# Fitting a nanobody to the loops of a prepilin-type protein

A phenylalanine in a loop, flanked by a glutamine and an asparagine, was the most distinctive residue of this binding site. It belonged to the target, a prepilin-type cleavage/methylation domain-containing protein from a Gemmatimonadota bacterium. The binder was a 122-residue nanobody. All structures and binding effects described here were computed, and none were measured.

Target sequence: MASILGILASLALPKLREATESARVAAAISDIKILGNEISAFHARFNRYPADLAEVDRGGMLDPWGNPYGYAEYTNPGGARKDQFNVPINDDFDLWSMGADGRTNQALVSPMARDDVVRGNNGGFVGLASDY

Starting nanobody: QVQLVESGGGVVQAGGSLRLSCAASGSIDNVNPMAWYRQAPGNVRRLVAAIVTRNGKTNYEDSVRGRFTISRDNAENTVSLQMNSLKPEDTAIYYCNVNLPDPDSYYTKESWGQGTQVTVSS

This is the structural model for those sequences.
Amino acid sequence: MASILGILASLALPKLREATESARVAAAISDIKILGNEISAFHARFNRYPADLAEVDRGGMLDPWGNPYGYAEYTNPGGARKDQFNVPINDDFDLWSMGADGRTNQALVSPMARDDVVRGNNGGFVGLASDY
Amino acid sequence: QVQLVESGGGVVQAGGSLRLSCAASGSIDNVNPMAWYRQAPGNVRRLVAAIVTRNGKTNYEDSVRGRFTISRDNAENTVSLQMNSLKPEDTAIYYCNVNLPDPDSYYTKESWGQGTQVTVSS
């Protein structure tokens, strides 16, 4: 009995962890799409991007791993999120979640950034940095 | 720390060719990508070509695609830009650039060469 339950648990636990992580990624994607729409609406109304997420009433918003969302507008080009060719992934603003490891780097190919959920292609991509 | 030395710039007539070379010193195993940028008078520095160190994939600015070829020589720790069918519009200072991700910082570390002048006369 204990031996059989141990075998079944060893088979099931990795799949449960994968499903939980997939659900967190999906939630972060949904959050980033909502935030992106709110930032774009702010830009349309005020003809500028917000300075931070507090300006769109989201300053306290946390990702599914308990970390703040990252945001940077286009006026800080040194801080732009970048692809494998060192090319900015957006020309308007960046949005990201640091994912499970709670750390990131501006280069999407960095090991620290691979589990990020990122906005790319000016909103045309929202997903894992490793899929970009 | 990576240091970069460019060479191969000069004056050439339209339709001609030049080969730029960038010698890197120090450890370049973690450098990704290696790239060439250019800056024409009165303009910002813009990406010309990049090569991903690990897999050799390349990216080119549209105006140079098919005319310029970026390549890397691992034995010599160099990145080269072969520039064919040169046009007066290609006149600029060309800079070598490398990017090294830093796991302790959001920002990557970048190294730039001094630049080498390319002038294409009509």

Numbering is sequential along each chain and follows no antibody scheme. At the start, the binder surrounded target Phe85 with Pro33 from CDR1 and Ala50, Val52, Lys57 and Asn59 from CDR2. CDR3 reached target Lys82 and Asn86, along with the loop segments around Gly79 and Asn105. Each round introduced mutations into the parent, the best design so far, and was judged against it.

## Around the target's Phe85 loop

Round 1 combined P33Q and E110S. Binder Pro33 had rested against target Phe85 and Asn86, while Glu110 had formed a salt bridge with target Lys82. In the prediction, the variant looked like a far worse binder than the parent and was dropped. It had no dependable bound position. Losing either the compact proline ring or the charge pair could have been responsible.

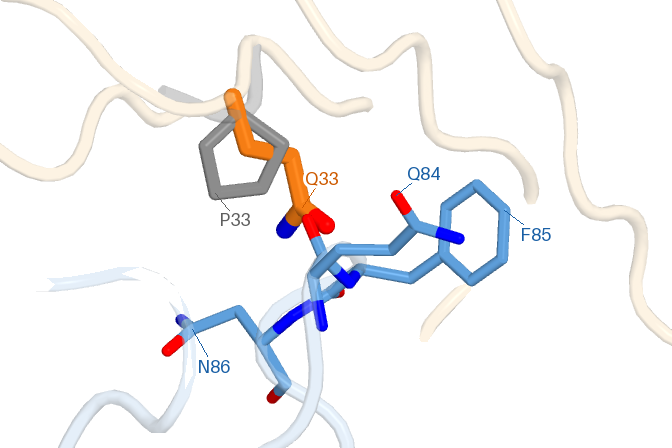
P33Q laid onto the parent's pose, with the old side chain gray, the new one orange, and target Gln84, Phe85 and Asn86 blue. Dashes in these pictures mark polar contacts in a single prediction; some don't hold up in repeat predictions, and the text doesn't count them.

Round 2 made N55T and T58I in CDR2, where Asn55 had grazed target Gln84 and Thr58 had grazed target Phe85. Predicted recognition of the target was about equal to that of the parent, which stayed in place. Thr55 made no lasting contact, Ile58 remained marginal, and binder Tyr106 lost its packing against target Trp96. Extra hydrophobic surface probably offered little so far out on the rim.

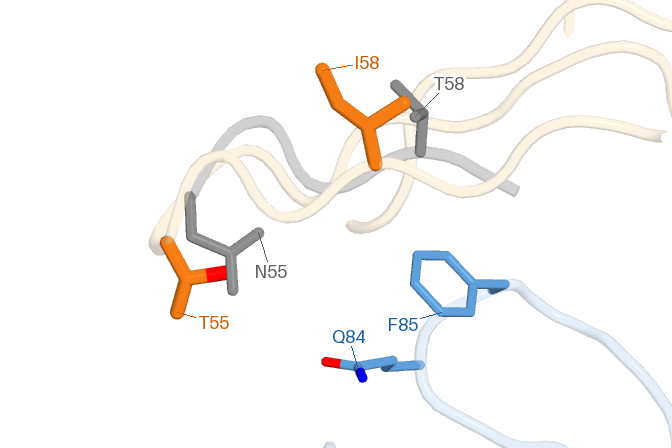
T58I and N55T beside target Gln84 and Phe85.

Round 3 paired V52I with Y106I. Binder Val52 had lain against target Gln84 and Phe85. Binder Tyr106 had nestled among target Gly79, Arg81, Trp96, Thr104, Asn105 and Gln106, hydrogen bonding through its hydroxyl to the Gly79 backbone and through its main chain to Asn105 and Gln106. What the pair did, basically, was reduce predicted binding sharply, so it was discarded. The variant could not be placed reliably. Isoleucine lacks tyrosine's flat ring and hydroxyl, a plausible cause, although added bulk at 52 may also have mattered.

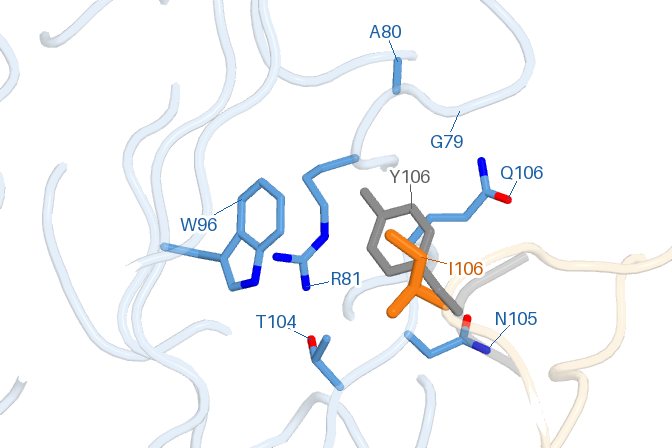
Y106I among target Gly79, Arg81, Trp96 and Thr104 to Gln106.

Round 4 introduced V52S and N99D. Binder Val52 had contacted target Gln84 and Phe85, and Asn99 had hydrogen bonded to target Asn86. These mutations raised predicted affinity, and the variant became the parent.

Ser52 now hydrogen bonded to target Gln84, while Asp99 formed a salt bridge with target Lys82 and stayed against Asn86. Elsewhere, binder Asn55 gained a hydrogen bond to target Gln84, binder Thr108 gained a hydrogen bond and packing with target Lys82, and binder Tyr107 left target Gly78. A small hydroxyl suits a glutamine amide, and a carboxylate suits a lysine, so either mutation could have supplied the gain.

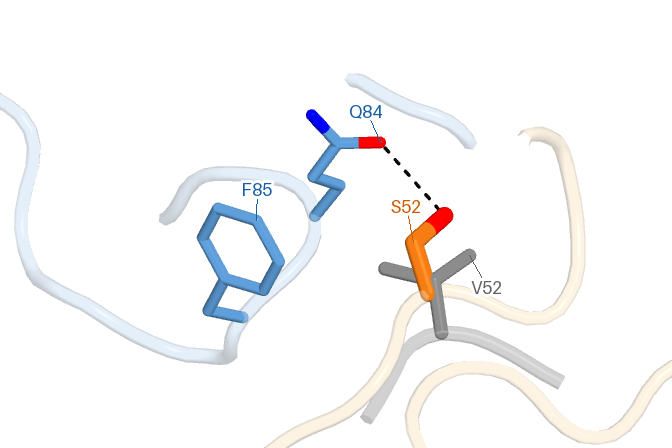
V52S next to target Gln84 and Phe85.

## CDR3 and the target's Lys82 and Asn105 loops

Round 5 brought together N32K, N97F and Y106R. Binder Asn32 had brushed target Gln84 and Val109, Asn97 had brushed target Asn86, and Tyr106 had bridged the target's Gly79 and Asn105 segments. Computed binding was greatly reduced, and the parent was kept. No credible complex emerged. Arginine at 106 would have put a flexible positive charge near target Arg81, a likely poor match, but its effect was not separated from the other two.

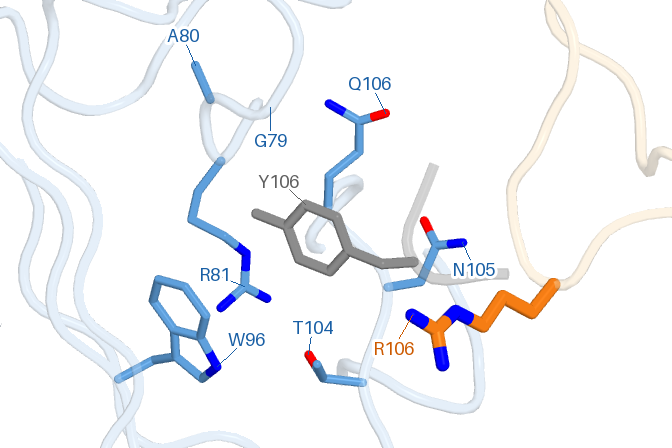
Y106R overlaid on the parent's pose, with target Gly79, Arg81, Trp96 and Asn105.

Round 6 tested T58I and D99Y. Binder Thr58 had only skimmed target Phe85, whereas Asp99 had paired with target Lys82 and leaned on Asn86. The variant was predicted to be far less able to bind and was set aside. Its placement on the target was uncertain. Since T58I had been tolerated in round 2, suspicion fell on D99Y, which exchanged a short acid for a large neutral ring.

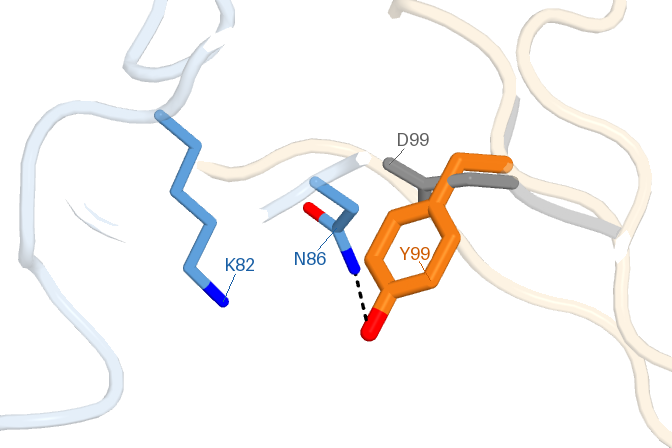
D99Y with target Lys82 and Asn86.

Round 7 combined K57H, N59R and Y106G. Binder Lys57 and Asn59 had flanked target Phe85, and Tyr106 had lain between target Gly79, Arg81 and Thr104 to Gln106. As modelled, this looked like a much poorer binder than the parent and went no further. It found no convincing pose. Glycine presumably left the tyrosine's space empty and loosened CDR3, though the changes beside target Phe85 may have added to the loss.

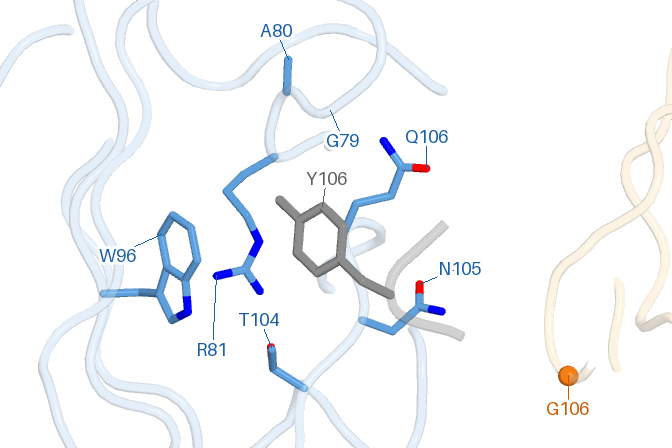
Y106G superimposed on the parent's pose, near target Gly79, Arg81 and Thr104 to Gln106.

Round 8 made T58S and Y106H, altering the binder's faint contact with target Phe85 and the ring whose hydroxyl bonded to target Gly79. Predicted recognition was far poorer than in the parent, so neither was kept. Again there was no trustworthy structure. T58S was a mild change at the rim, which pointed toward position 106. Histidine is aromatic, but it was probably too short and polar to reproduce tyrosine's packing and hydrogen bond.

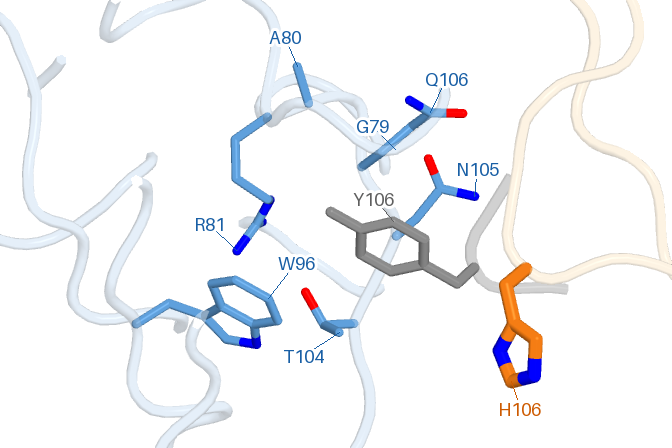
Y106H laid onto the parent's pose, with target Gly79, Arg81, Trp96 and Gln106.

## The flanks, from target Gln84 to Ser110

Round 9 tried P33V and R54S. Binder Pro33 had packed against target Gln84, Phe85 and Asn86. Binder Arg54 had hydrogen bonded to target Gln84 while sitting near the like charge of target Arg114. In essence, the pair reduced expected binding, and the parent stood. Val33 kept target Phe85 and Asn86 but lost Gln84, which Ser54 hardly reached. The weaker hold on that glutamine apparently outweighed any relief of charge repulsion.

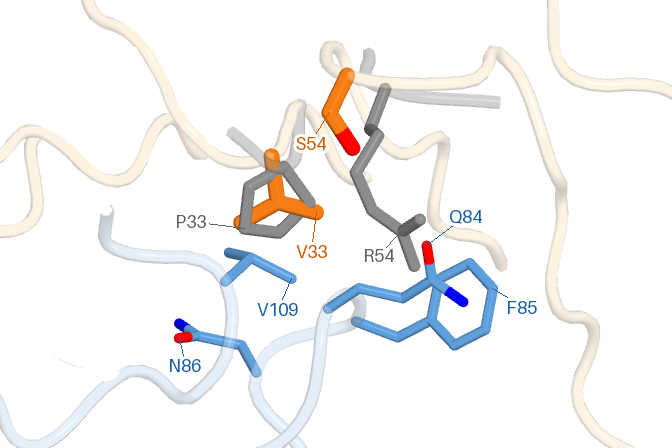
P33V and R54S with target Gln84, Phe85, Asn86 and Val109.

Round 10 introduced K57F, Y107W and T108Y. Binder Lys57 had touched target Phe85, Tyr107 had rested on target Gly79, and Thr108 had hydrogen bonded to target Lys82 and, through its backbone, Gln106. The trio lowered computed affinity steeply and was rejected. No bound arrangement was well supported. Three bulkier side chains may have crowded the interface, and the threonine's bond to target Lys82 was probably lost.

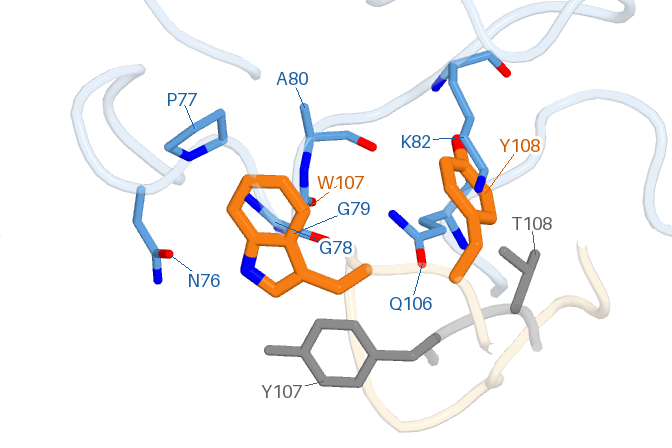
T108Y and Y107W overlaid on the parent's pose, beside target Asn76 to Ala80, Lys82 and Gln106.

Round 11 paired K57A with P101M. Binder Lys57 had lain against target Phe85, while Pro101 had lacked any steady target contact. Binding after these mutations was predicted to improve, and both were carried forward. Ala57 still met target Phe85, Met101 spread over target Ala107, Val109 and Ser110, and binder Tyr107 regained target Gly78. Methionine's reach may have helped, as may trimming a long, charged side chain where a methyl group could make the contact.

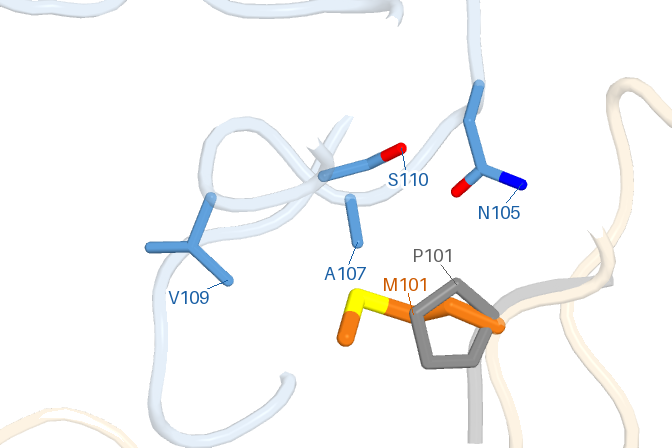
P101M with target Asn105, Ala107, Val109 and Ser110.

## The Phe85 pocket and the middle of CDR3

Round 12 made A50P and the reversion M101P. Binder Ala50 had sat against target Phe85, and Met101 had covered target Ala107, Val109 and Ser110. The variant was expected to be much less able to bind and was not adopted. Pro50 still touched target Phe85, but Pro101 retained only target Ser110. Besides that lost packing, proline at 50 may have strained the binder's backbone, since it restricts geometry and lacks an amide hydrogen.

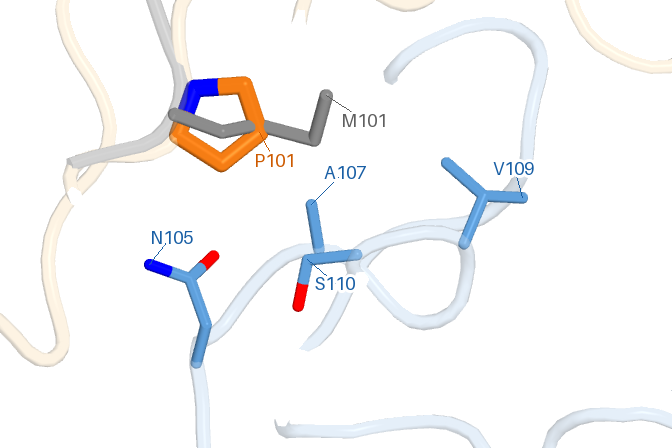
M101P facing target Asn105, Ala107, Val109 and Ser110.

Round 13 combined A50P, N59L and M101P. In the parent, Ala50 and Asn59 both bordered target Phe85, and Met101 lay over the patch around target Val109. The model made this look like a worse binder than the parent, which was retained. Pro50 and Leu59 contacted target Phe85, and Pro101 met target Ser110. The setback was smaller than in round 12, and N59L was the only difference, suggesting that leucine suited the phenyl ring better than a polar amide did.

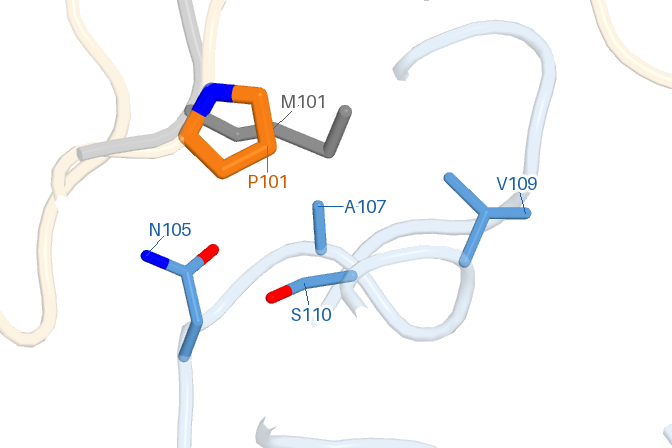
M101P in the triple variant, with target Asn105, Ala107, Val109 and Ser110.

Round 14 tested A57L and Y106P. Binder Ala57 had touched target Phe85, while Tyr106 had held target Gly79 by its side chain and Asn105 and Gln106 by backbone hydrogen bonds. Modelled recognition was far poorer than in the parent, and the variant was dropped. It could not be positioned with confidence. Proline removed both the aromatic ring and a backbone donor, a likely explanation, leaving the effect of Leu57 unknown.

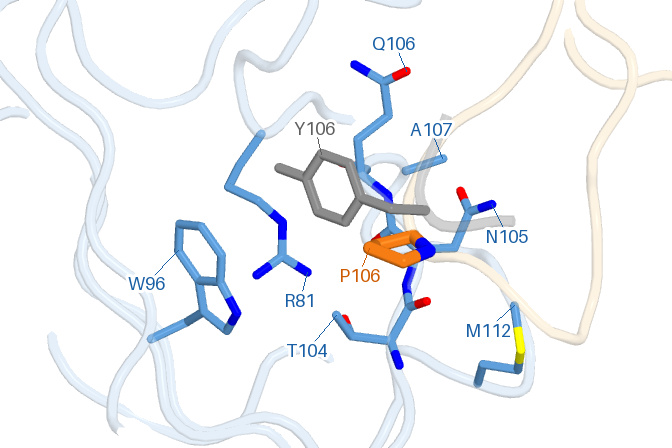
Y106P laid onto the parent's pose, near target Arg81, Trp96, Thr104 to Ala107 and Met112.

Round 15 brought A50V, T58N and Y107S. Binder Ala50 had packed against target Phe85, Thr58 had scarcely reached it, and Tyr107 had covered target Gly78 and Gly79. The net effect was a large fall in predicted binding, so the parent remained. No reliable contacts could be read. Valine may have crowded the target's phenylalanine, or serine may have been too small to cover its glycines.

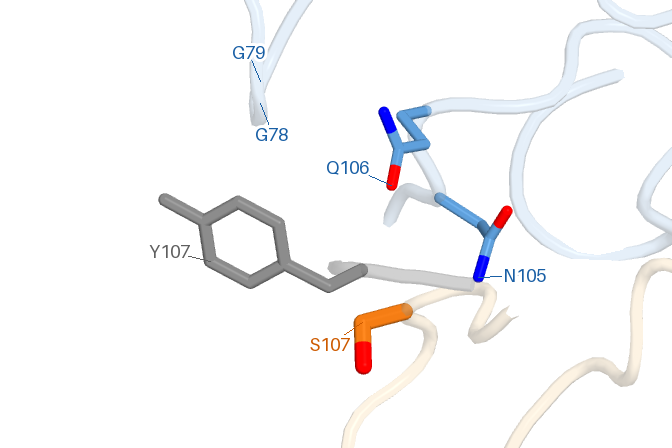
Y107S superimposed on the parent's pose, with target Gly78, Gly79, Asn105 and Gln106.

Round 16 combined N59L, M101P and D102L. Binder Asn59 had bordered target Phe85, Met101 had covered target Ala107, Val109 and Ser110, and Asp102 had grazed target Asn105 and Met112. Together the mutations raised predicted affinity, giving a new parent.

Leu59 lay against target Phe85, Pro101 kept only target Ser110, and Leu102 remained as peripheral as the aspartate. Binder Tyr107 gained a backbone hydrogen bond to target Asn105 and lost its packing against Gly79. These contacts did not fully explain the gain. Round 13 supported a role for Leu59, and Leu102 may have shifted the loop, but neither was isolated here. Methionine at 101 was evidently dispensable in this setting.

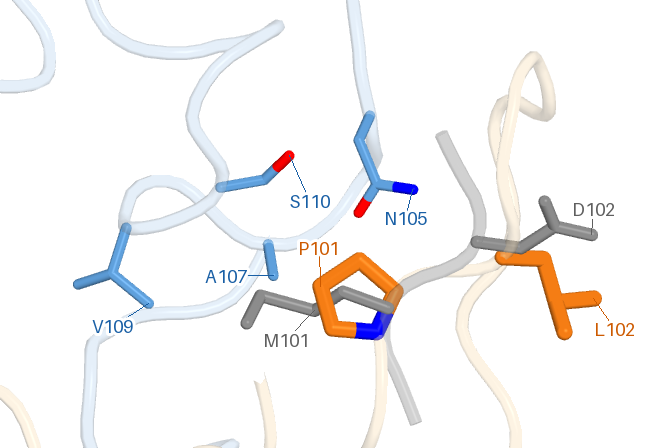
M101P and D102L beside target Asn105, Ala107, Val109 and Ser110.

## The whole interface

The round 16 design was the best overall, carrying V52S, K57A, N59L, N99D and D102L, with position 101 back at proline. It was predicted to bind far better than the starting nanobody, with moderate confidence in its modelled interface.

Final nanobody: QVQLVESGGGVVQAGGSLRLSCAASGSIDNVNPMAWYRQAPGNVRRLVAAISTRNGATLYEDSVRGRFTISRDNAENTVSLQMNSLKPEDTAIYYCNVDLPLPDSYYTKESWGQGTQVTVSS

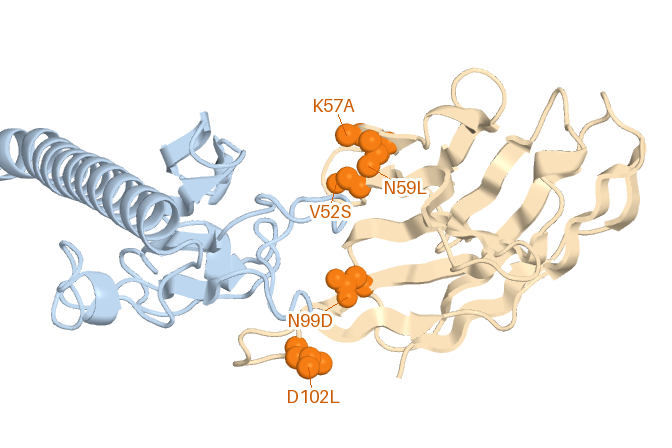
The final complex, with the target pale blue, the binder pale orange and the side chains that differ from the start as orange spheres.

The predictions favored keeping tyrosine at binder position 106, between the target's Gly79 and Asn105 segments. Every variant replacing it fared far worse, although each carried other mutations too. Around target Phe85 they favored a nonpolar lining of binder Pro33, Ala50, Ala57 and Leu59. The neighboring polar residues were best served by polar partners: binder Ser52 and Asn55 for target Gln84, and binder Asp99 and Thr108 for target Lys82.

Binder position 101 could be proline or methionine depending on context, and position 58 contributed little contact. The changes to avoid, as far as combined mutations could show, were proline or valine at 50, replacement of Pro33 or Tyr107, large rings at 99 or 108, and above all the loss of Tyr106.